The target is a bacterial HicA family toxin from a type II toxin-antitoxin system.

Target sequence: MTKVDKTLEKWLKNPPKEAPRGEVLAIIKRFFPGQYETKRGSHIVIRDERLVGLRDYGPDGSFDIPVKGGQKVKGFYLKRLARTIKLLEEMEE

Starting minibinder: NEERRRELQRRLRELERQFEYYHRLLTGVLEEIEYYRRQGGSANAVEAIRVLEEIYDRLYDVFPDISFEIMEIEFELEELDQ

Predicted structure:
């Protein structure tokens, strides 16, 4: 089990209270390469065409991760990111 | 408690209606942009796309907050069911 796999499992089931922006971006870069941008320094917007039509995502396949103080991401949103990655992995099967 | 659960469910239904409303508006704007993109880049089509993209950006600014609150309510409802 890779370090990334352990991180995603932790974020999905028992996320920390917060994680640093850099750690979150490293995960985003790995799973959504070239598919994200920072919106006005307060949100990271991720877009993936596989998410188009899914209930909890934007019509362009988007979701946002707010960044507290430009530095930290709350555990609740870490869980959302991990859940989204897991969902996409299941869809590729 | 049951009173808190009912309040959250009522709020959730309201937010889900708002989510669908903005989702429908954003979808419509995307369809209009695609319509003009297929027209091969006339001056009118280029200007229409520019305006539509501005509208999309402004409408989208509201959308994540609705989604965030829906997720927070769903999480609290799961905790109450524990």
């Amino acid at each position: 089990m890779t370090k990334v796999d352990k991180t995603l499992e932790k974020w999905l089931k028992n996320p920390p209270k917060e994680a640093p922006r850099g750690e979150v971006l490293a995960i985003i870069k790995r799973f959504f390469p070239g598919q994200y941008e920072t919106k006005r320094g307060s949100h990271i917007v991720i877009r993936d065409e596989r998410l188009v039509g899914l209930r909890d995502y934007g019509p362009d396949g988007s979701f946002d991760i707010p960044v507290k103080g430009g530095q930290k991401v709350k555990g609740f949103y870490l869980k959302r990111l991990a859940r989204t990655i897991k969902l996409l992995e299941e869809m590729e099967e | 408690n049951e009173e808190r659960r009912r309040e959250l469910q009522r709020r959730l239904r309201e937010l889900e209606r708002q989510f669908e409303y903005y989702h429908r508006l954003l979808t419509g704007v995307l369809e209009e942009i695609e319509y003009y993109r297929r027209q091969g880049g006339s001056a009118n089509a280029v200007e229409a796309i520019r305006v539509l993209e501005e509208i999309y950006d402004r409408l989208y600014d509201v959308f994540p907050d609705i989604s965030f609150e829906i997720m927070e309510i769903e999480f609290e409802l799961e905790e109450l069911d524990q």

All structures and binding outcomes here are computed predictions, not measurements.

## Round 1: F19Y+L30F+Y60T

The starting design is the first template. Its F19 and L30 sit on helix 1 and Y60 on helix 2, but its placement is too uncertain to assign contacts. Engineered into the template, these substitutions loosen predicted binding. The variant has no reliable placement either, so contacts cannot explain the drop.

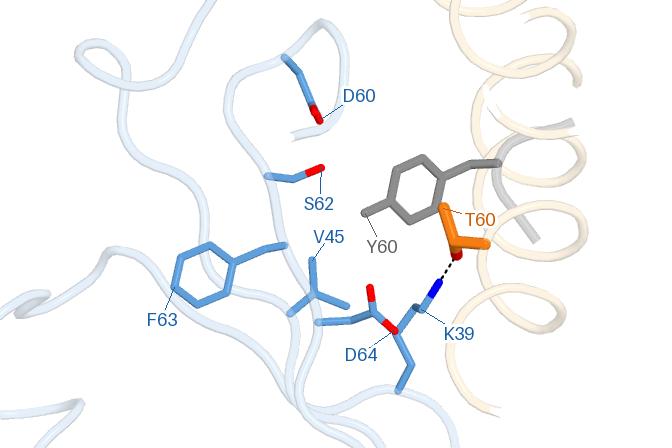
Binder Y60T (old side chain gray, new one orange) with target K39, V45, D60, S62, F63 and D64 in blue. In every panel, a dashed line is a polar contact in that particular model; the text counts only contacts that most of the models share.

## Round 2: P64R

Binder P64 lies within helix 2, with no assignable contacts. Predicted binding verdict for P64R: greatly improved, making this the template. The binder now docks convincingly, with R64 against target H43 and D64. Removing a proline probably steadies the helix, while arginine offers reach and a positive charge near an acidic residue.

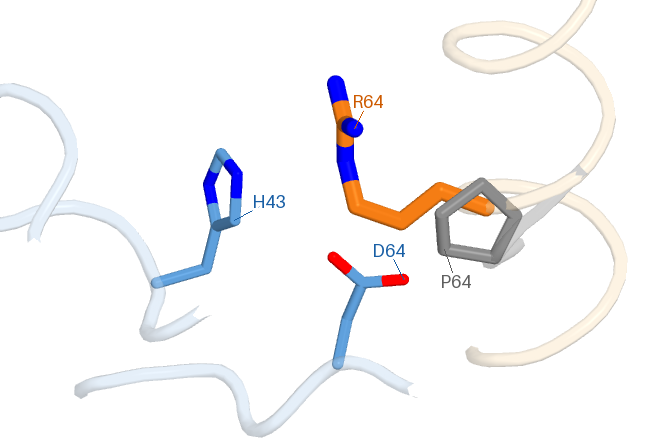
Binder P64R with target H43 and D64.

## Round 3: L26M+Y60W+E74R

Binder L26 touches target P59, and Y60 hydrogen-bonds to target S62 and D64. E74, on helix 2, has no consistent partner. Built from the template, this variant is predicted to be a far weaker binder. It no longer docks reliably. Losing the tyrosine's hydrogen bonds could contribute, but the substitutions' effects cannot be separated.

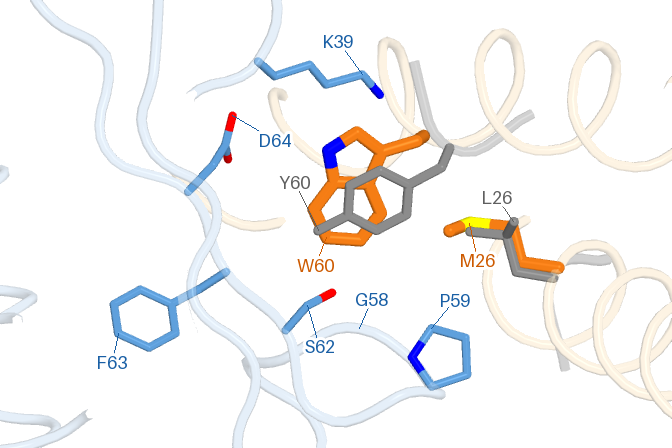
Binder Y60W and L26M with target K39, G58, P59, S62, F63 and D64.

## Round 4: F63Y

Binder F63, on helix 2, rests against G58 in a target loop. Introduced into the template, F63Y loosens modelled binding. The tyrosine keeps that contact and hydrogen-bonds to the backbone of target Y57 and G58. Those bonds may not repay the cost of taking the hydroxyl out of water.

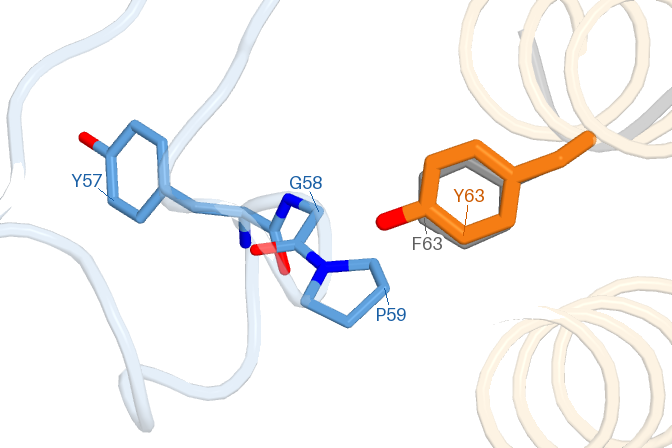
Binder F63Y with target Y57, G58 and P59.

## Round 5: F19N+R64L+M71G

Binder F19 touches target D56, R64 meets target H43 and D64, and M71, on helix 2, nestles among target F76, Y77 and R80. Computed binding verdict: much worse. No dependable docking remains. Each substitution alters a contact residue, and glycine also tends to destabilize helices, so any of them could be responsible.

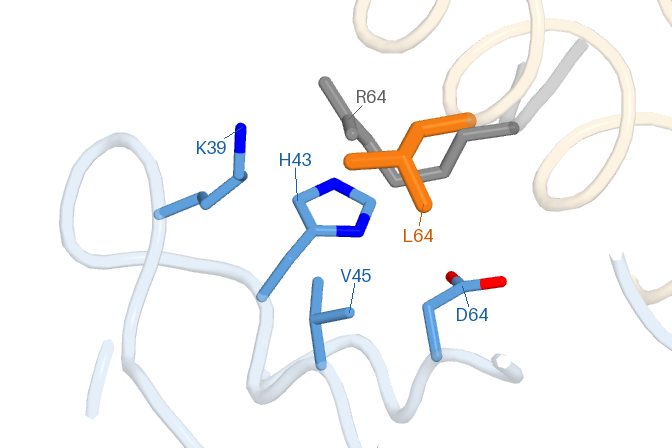
Binder R64L with target K39, H43, V45 and D64.

## Round 6: F63Y+F68N

Binder F63 contacts target G58, while F68, on helix 2, lies against target D64, P66 and Y77. This variant is expected to bind far more weakly than the template. Its placement becomes uncertain. F63Y alone costs less, so F68N appears harmful in this background, perhaps because nothing makes up for the lost ring.

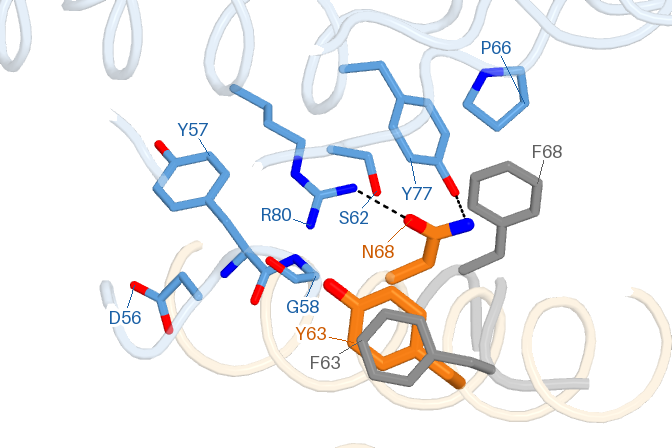
Binder F68N and F63Y with target Y57, G58, P66, Y77 and R80.

## Round 7: F68Y+M71A

Binder F68 and M71 both touch target Y77, with F68 also reaching D64 and P66, and M71 reaching F76 and R80. Placed in the template, the pair loosens predicted binding. Y68 keeps the same partners, but A71 falls short of R80. Binder E72 also loses its salt bridge to target K74 and its contact with F76. Alanine may be too small here, though the added hydroxyl could share the blame.

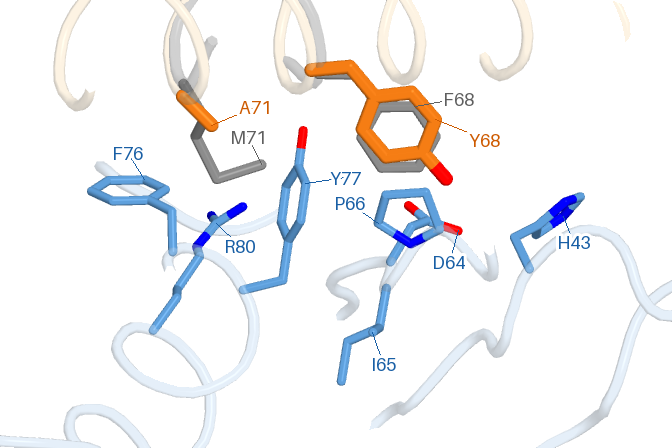
Binder F68Y and M71A with target D64, P66, F76, Y77 and R80.

## Round 8: L26M+M71V

Binder L26 leans on target P59, and M71 on target F76, Y77 and R80. Predicted binding verdict: improved, and both substitutions join the template. M26 still meets P59, and V71 keeps Y77 and R80 while giving up F76. Binder E72 gains contact with target Y77 and loses its salt bridge to K74. Unlike alanine, valine seems bulky enough to reach R80, but the gain could come from either position.

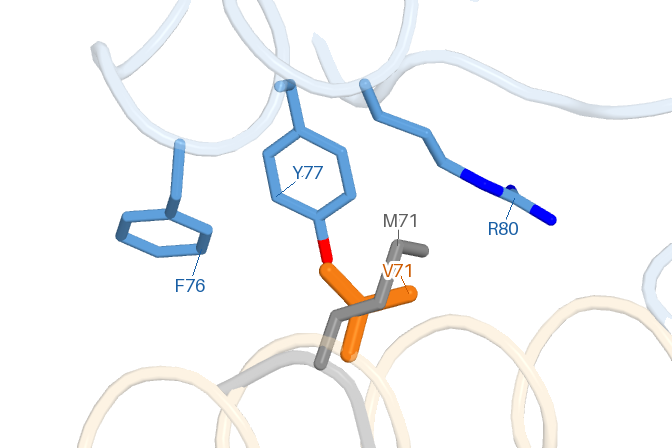
Binder M71V with target F76, Y77 and R80.

## Round 9: E3R+Y60W+F68N

Binder E3, on helix 1, has no lasting target contact. Y60 hydrogen-bonds to target S62 and D64, and F68 covers target D64, P66 and Y77. Built from the template, this variant is the stronger predicted binder and replaces it.

R3 stays off the interface, while W60 spreads over target strand residues V45, S62 and F63. N68 hydrogen-bonds to D64, still touches P66 and Y77, and retains a backbone hydrogen bond to Y77. Binder S67 gains a hydrogen bond to target R80, and V71 and F75 pick up target F76 and P15, respectively.

Y60W and F68N each appear in an earlier losing variant, so context seems to matter. Possibly they complement each other, with tryptophan supplying nonpolar surface while asparagine takes over bonding to D64.

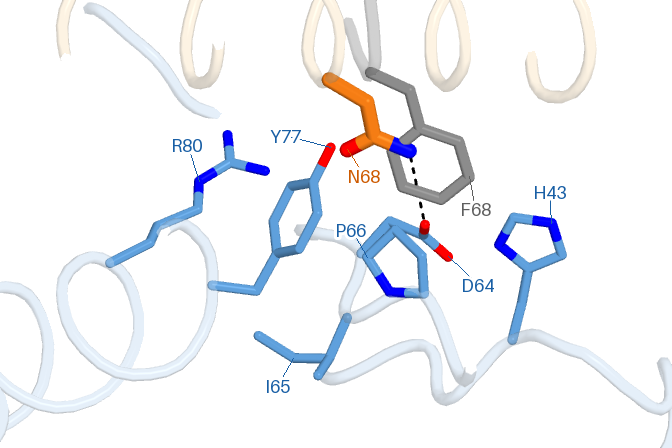
Binder F68N with target H43, D64, P66, Y77 and R80.

## Round 10: D57Q

Binder D57, on helix 2, has no regular partner on the target. Engineered into the template, D57Q leaves predicted binding about the same and is not carried forward. Q57 hydrogen-bonds to target K39, but a bond to a flexible lysine probably offers little over bonding to water.

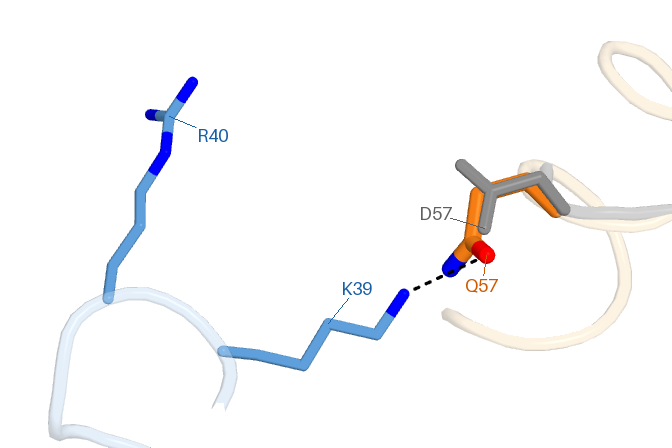
Binder D57Q with target K39 and R40.

## Round 11: R3E+W60H

Binder R3 makes no persistent contact, whereas W60 covers target V45, S62 and F63. Modelled binding verdict: worsened. E3 is also unengaged, and H60 trades the tryptophan's packing for a hydrogen bond to target D64. Binder R64 gains a hydrogen bond to target H43, but S67 and N68 lose theirs to target R80 and D64. The smaller ring is the likelier cause, and it may also compete with N68 for D64.

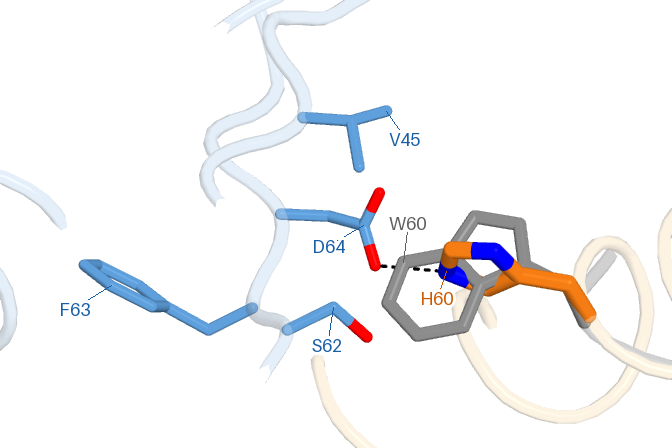
Binder W60H with target V45, S62, F63 and D64.

## Round 12: F19I+D61F+N68S

Binder F19 touches target D56, D61 on helix 2 has no stable partner, and N68 engages target D64, P66 and Y77. Compared with the template, this variant is predicted to bind much more weakly. Neither I19 nor F61 holds a contact. S68 touches and hydrogen-bonds to Y77 but misses D64 and P66, and binder H23 stops resting on target G58. The losses on both helices probably add up.

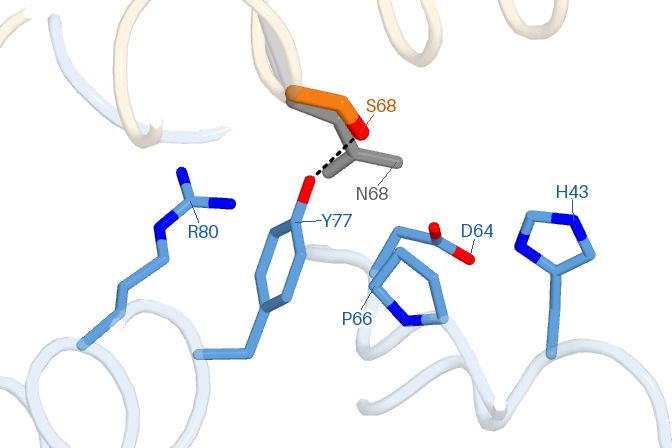
Binder N68S with target H43, D64, P66, Y77 and R80.

## Round 13: H23D+M26Y+N68D

On helix 1, binder H23 hydrogen-bonds to the backbone of target Y57 and touches G58 and P59. Binder M26 also meets P59, and N68 bonds to target D64. Put into the template, these substitutions sharply loosen predicted binding. The binder loses its defined placement. The new aspartates may be repelled by target D56, D60 and D64, and tyrosine may crowd P59, but none of these effects is isolated.

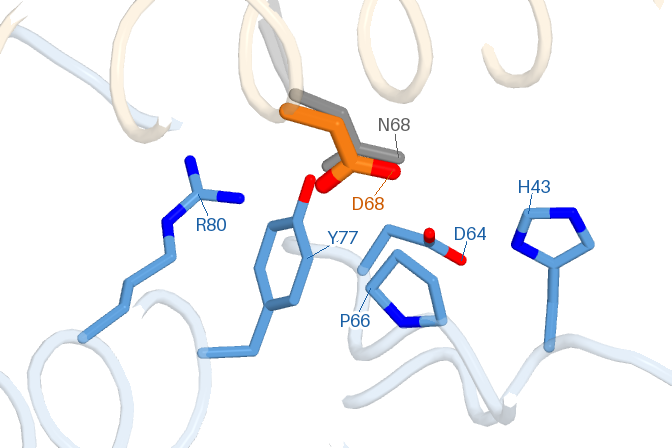
Binder N68D, laid onto the template's pose, with target H43, D64, P66, Y77 and R80.

## Round 14: W60G

Binder W60 lies across target V45, S62 and F63. Predicted binding verdict for W60G: much worse. Glycine keeps none of those contacts, binder N68 loses its backbone hydrogen bond to target Y77, and binder R64 ends up near the like-charged target K39. This lone substitution shows that position 60 matters, probably through the ring's packing, although glycine may also loosen the helix.

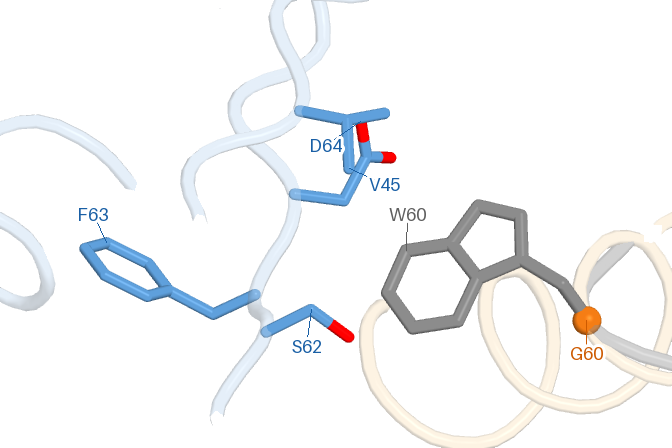
Binder W60G with target V45, S62, F63 and D64.

## Round 15: N68A

Binder N68 hydrogen-bonds to target D64 and Y77 and sits against P66 and Y77. Built from the template, the N68A variant is a far weaker predicted binder. Alanine retains only the packing against Y77. As with serine, the side chain seems too short to span the gap to D64 and P66.

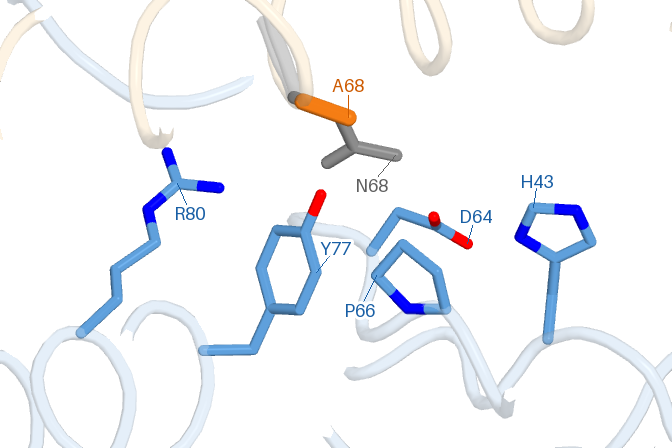
Binder N68A with target H43, D64, P66, Y77 and R80.

## Round 16: D61K

Binder D61 has no sustained contact with the target. Engineered into the template, D61K roughly preserves predicted binding, and the template stays as it is. K61 finds no partner either, although binder Y56 picks up target P59. The position probably faces mostly solvent, where a charge reversal matters little.

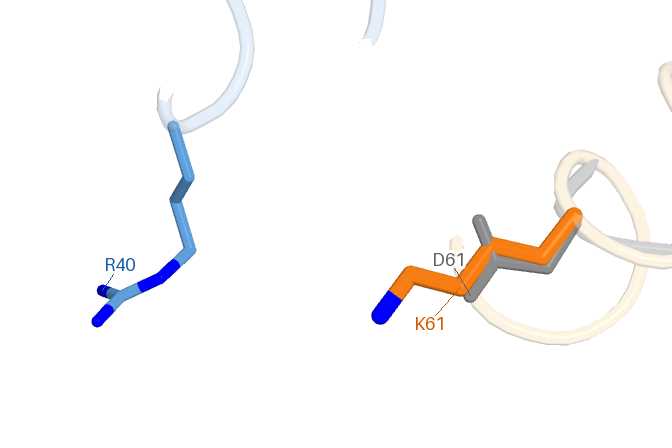
Binder D61K with target R40.

## The final design

The best design comes from round 9 and carries E3R+L26M+Y60W+P64R+F68N+M71V. It has a confidently modelled interface and is predicted to bind far better than the start.

Final sequence: NERRRRELQRRLRELERQFEYYHRLMTGVLEEIEYYRRQGGSANAVEAIRVLEEIYDRLWDVFRDISNEIVEIEFELEELDQ

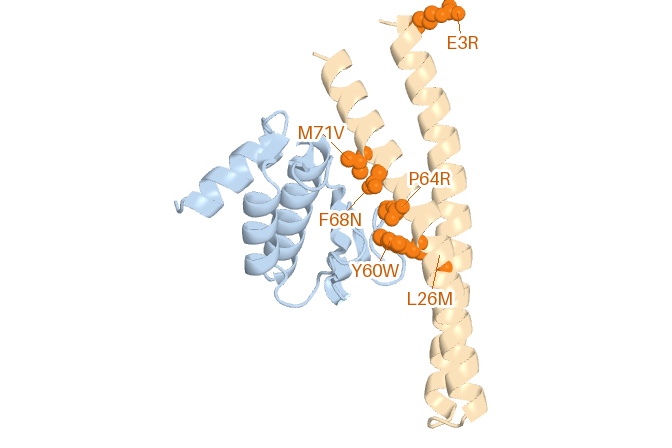
The whole final complex, with the target pale blue, the binder pale orange and side chains that differ from the start as orange spheres.

## What this target wants

The predictions favor a proline-free helix 2 laid across the target's strands. On the binder, that means a large aromatic at 60, arginine at 64 against target H43 and D64, and a side chain at 68 that spans target D64, P66 and Y77. Phenylalanine fills that last role alongside Y60, while the best design pairs asparagine with W60.

Farther along, they favor a medium-sized hydrophobic residue such as valine at 71, against target F76, Y77 and R80. Binder S67, E72, F75 and E78 also engage that target helix, though none is varied here. The target loop from D56 to D60 is met by binder F19, H23, M26, L30, Y56 and F63, mostly aromatic or nonpolar side chains.

The predictions disfavor tyrosine at 63, glycine at 60 and alanine at 68. Combined substitutions also argue, less directly, against very small residues at 71, replacing F19, and acids at 23 or 68. The changes tried at 57 and 61 alone make little difference, and an added hydrogen bond is no guarantee of tighter predicted binding, especially when it costs packing.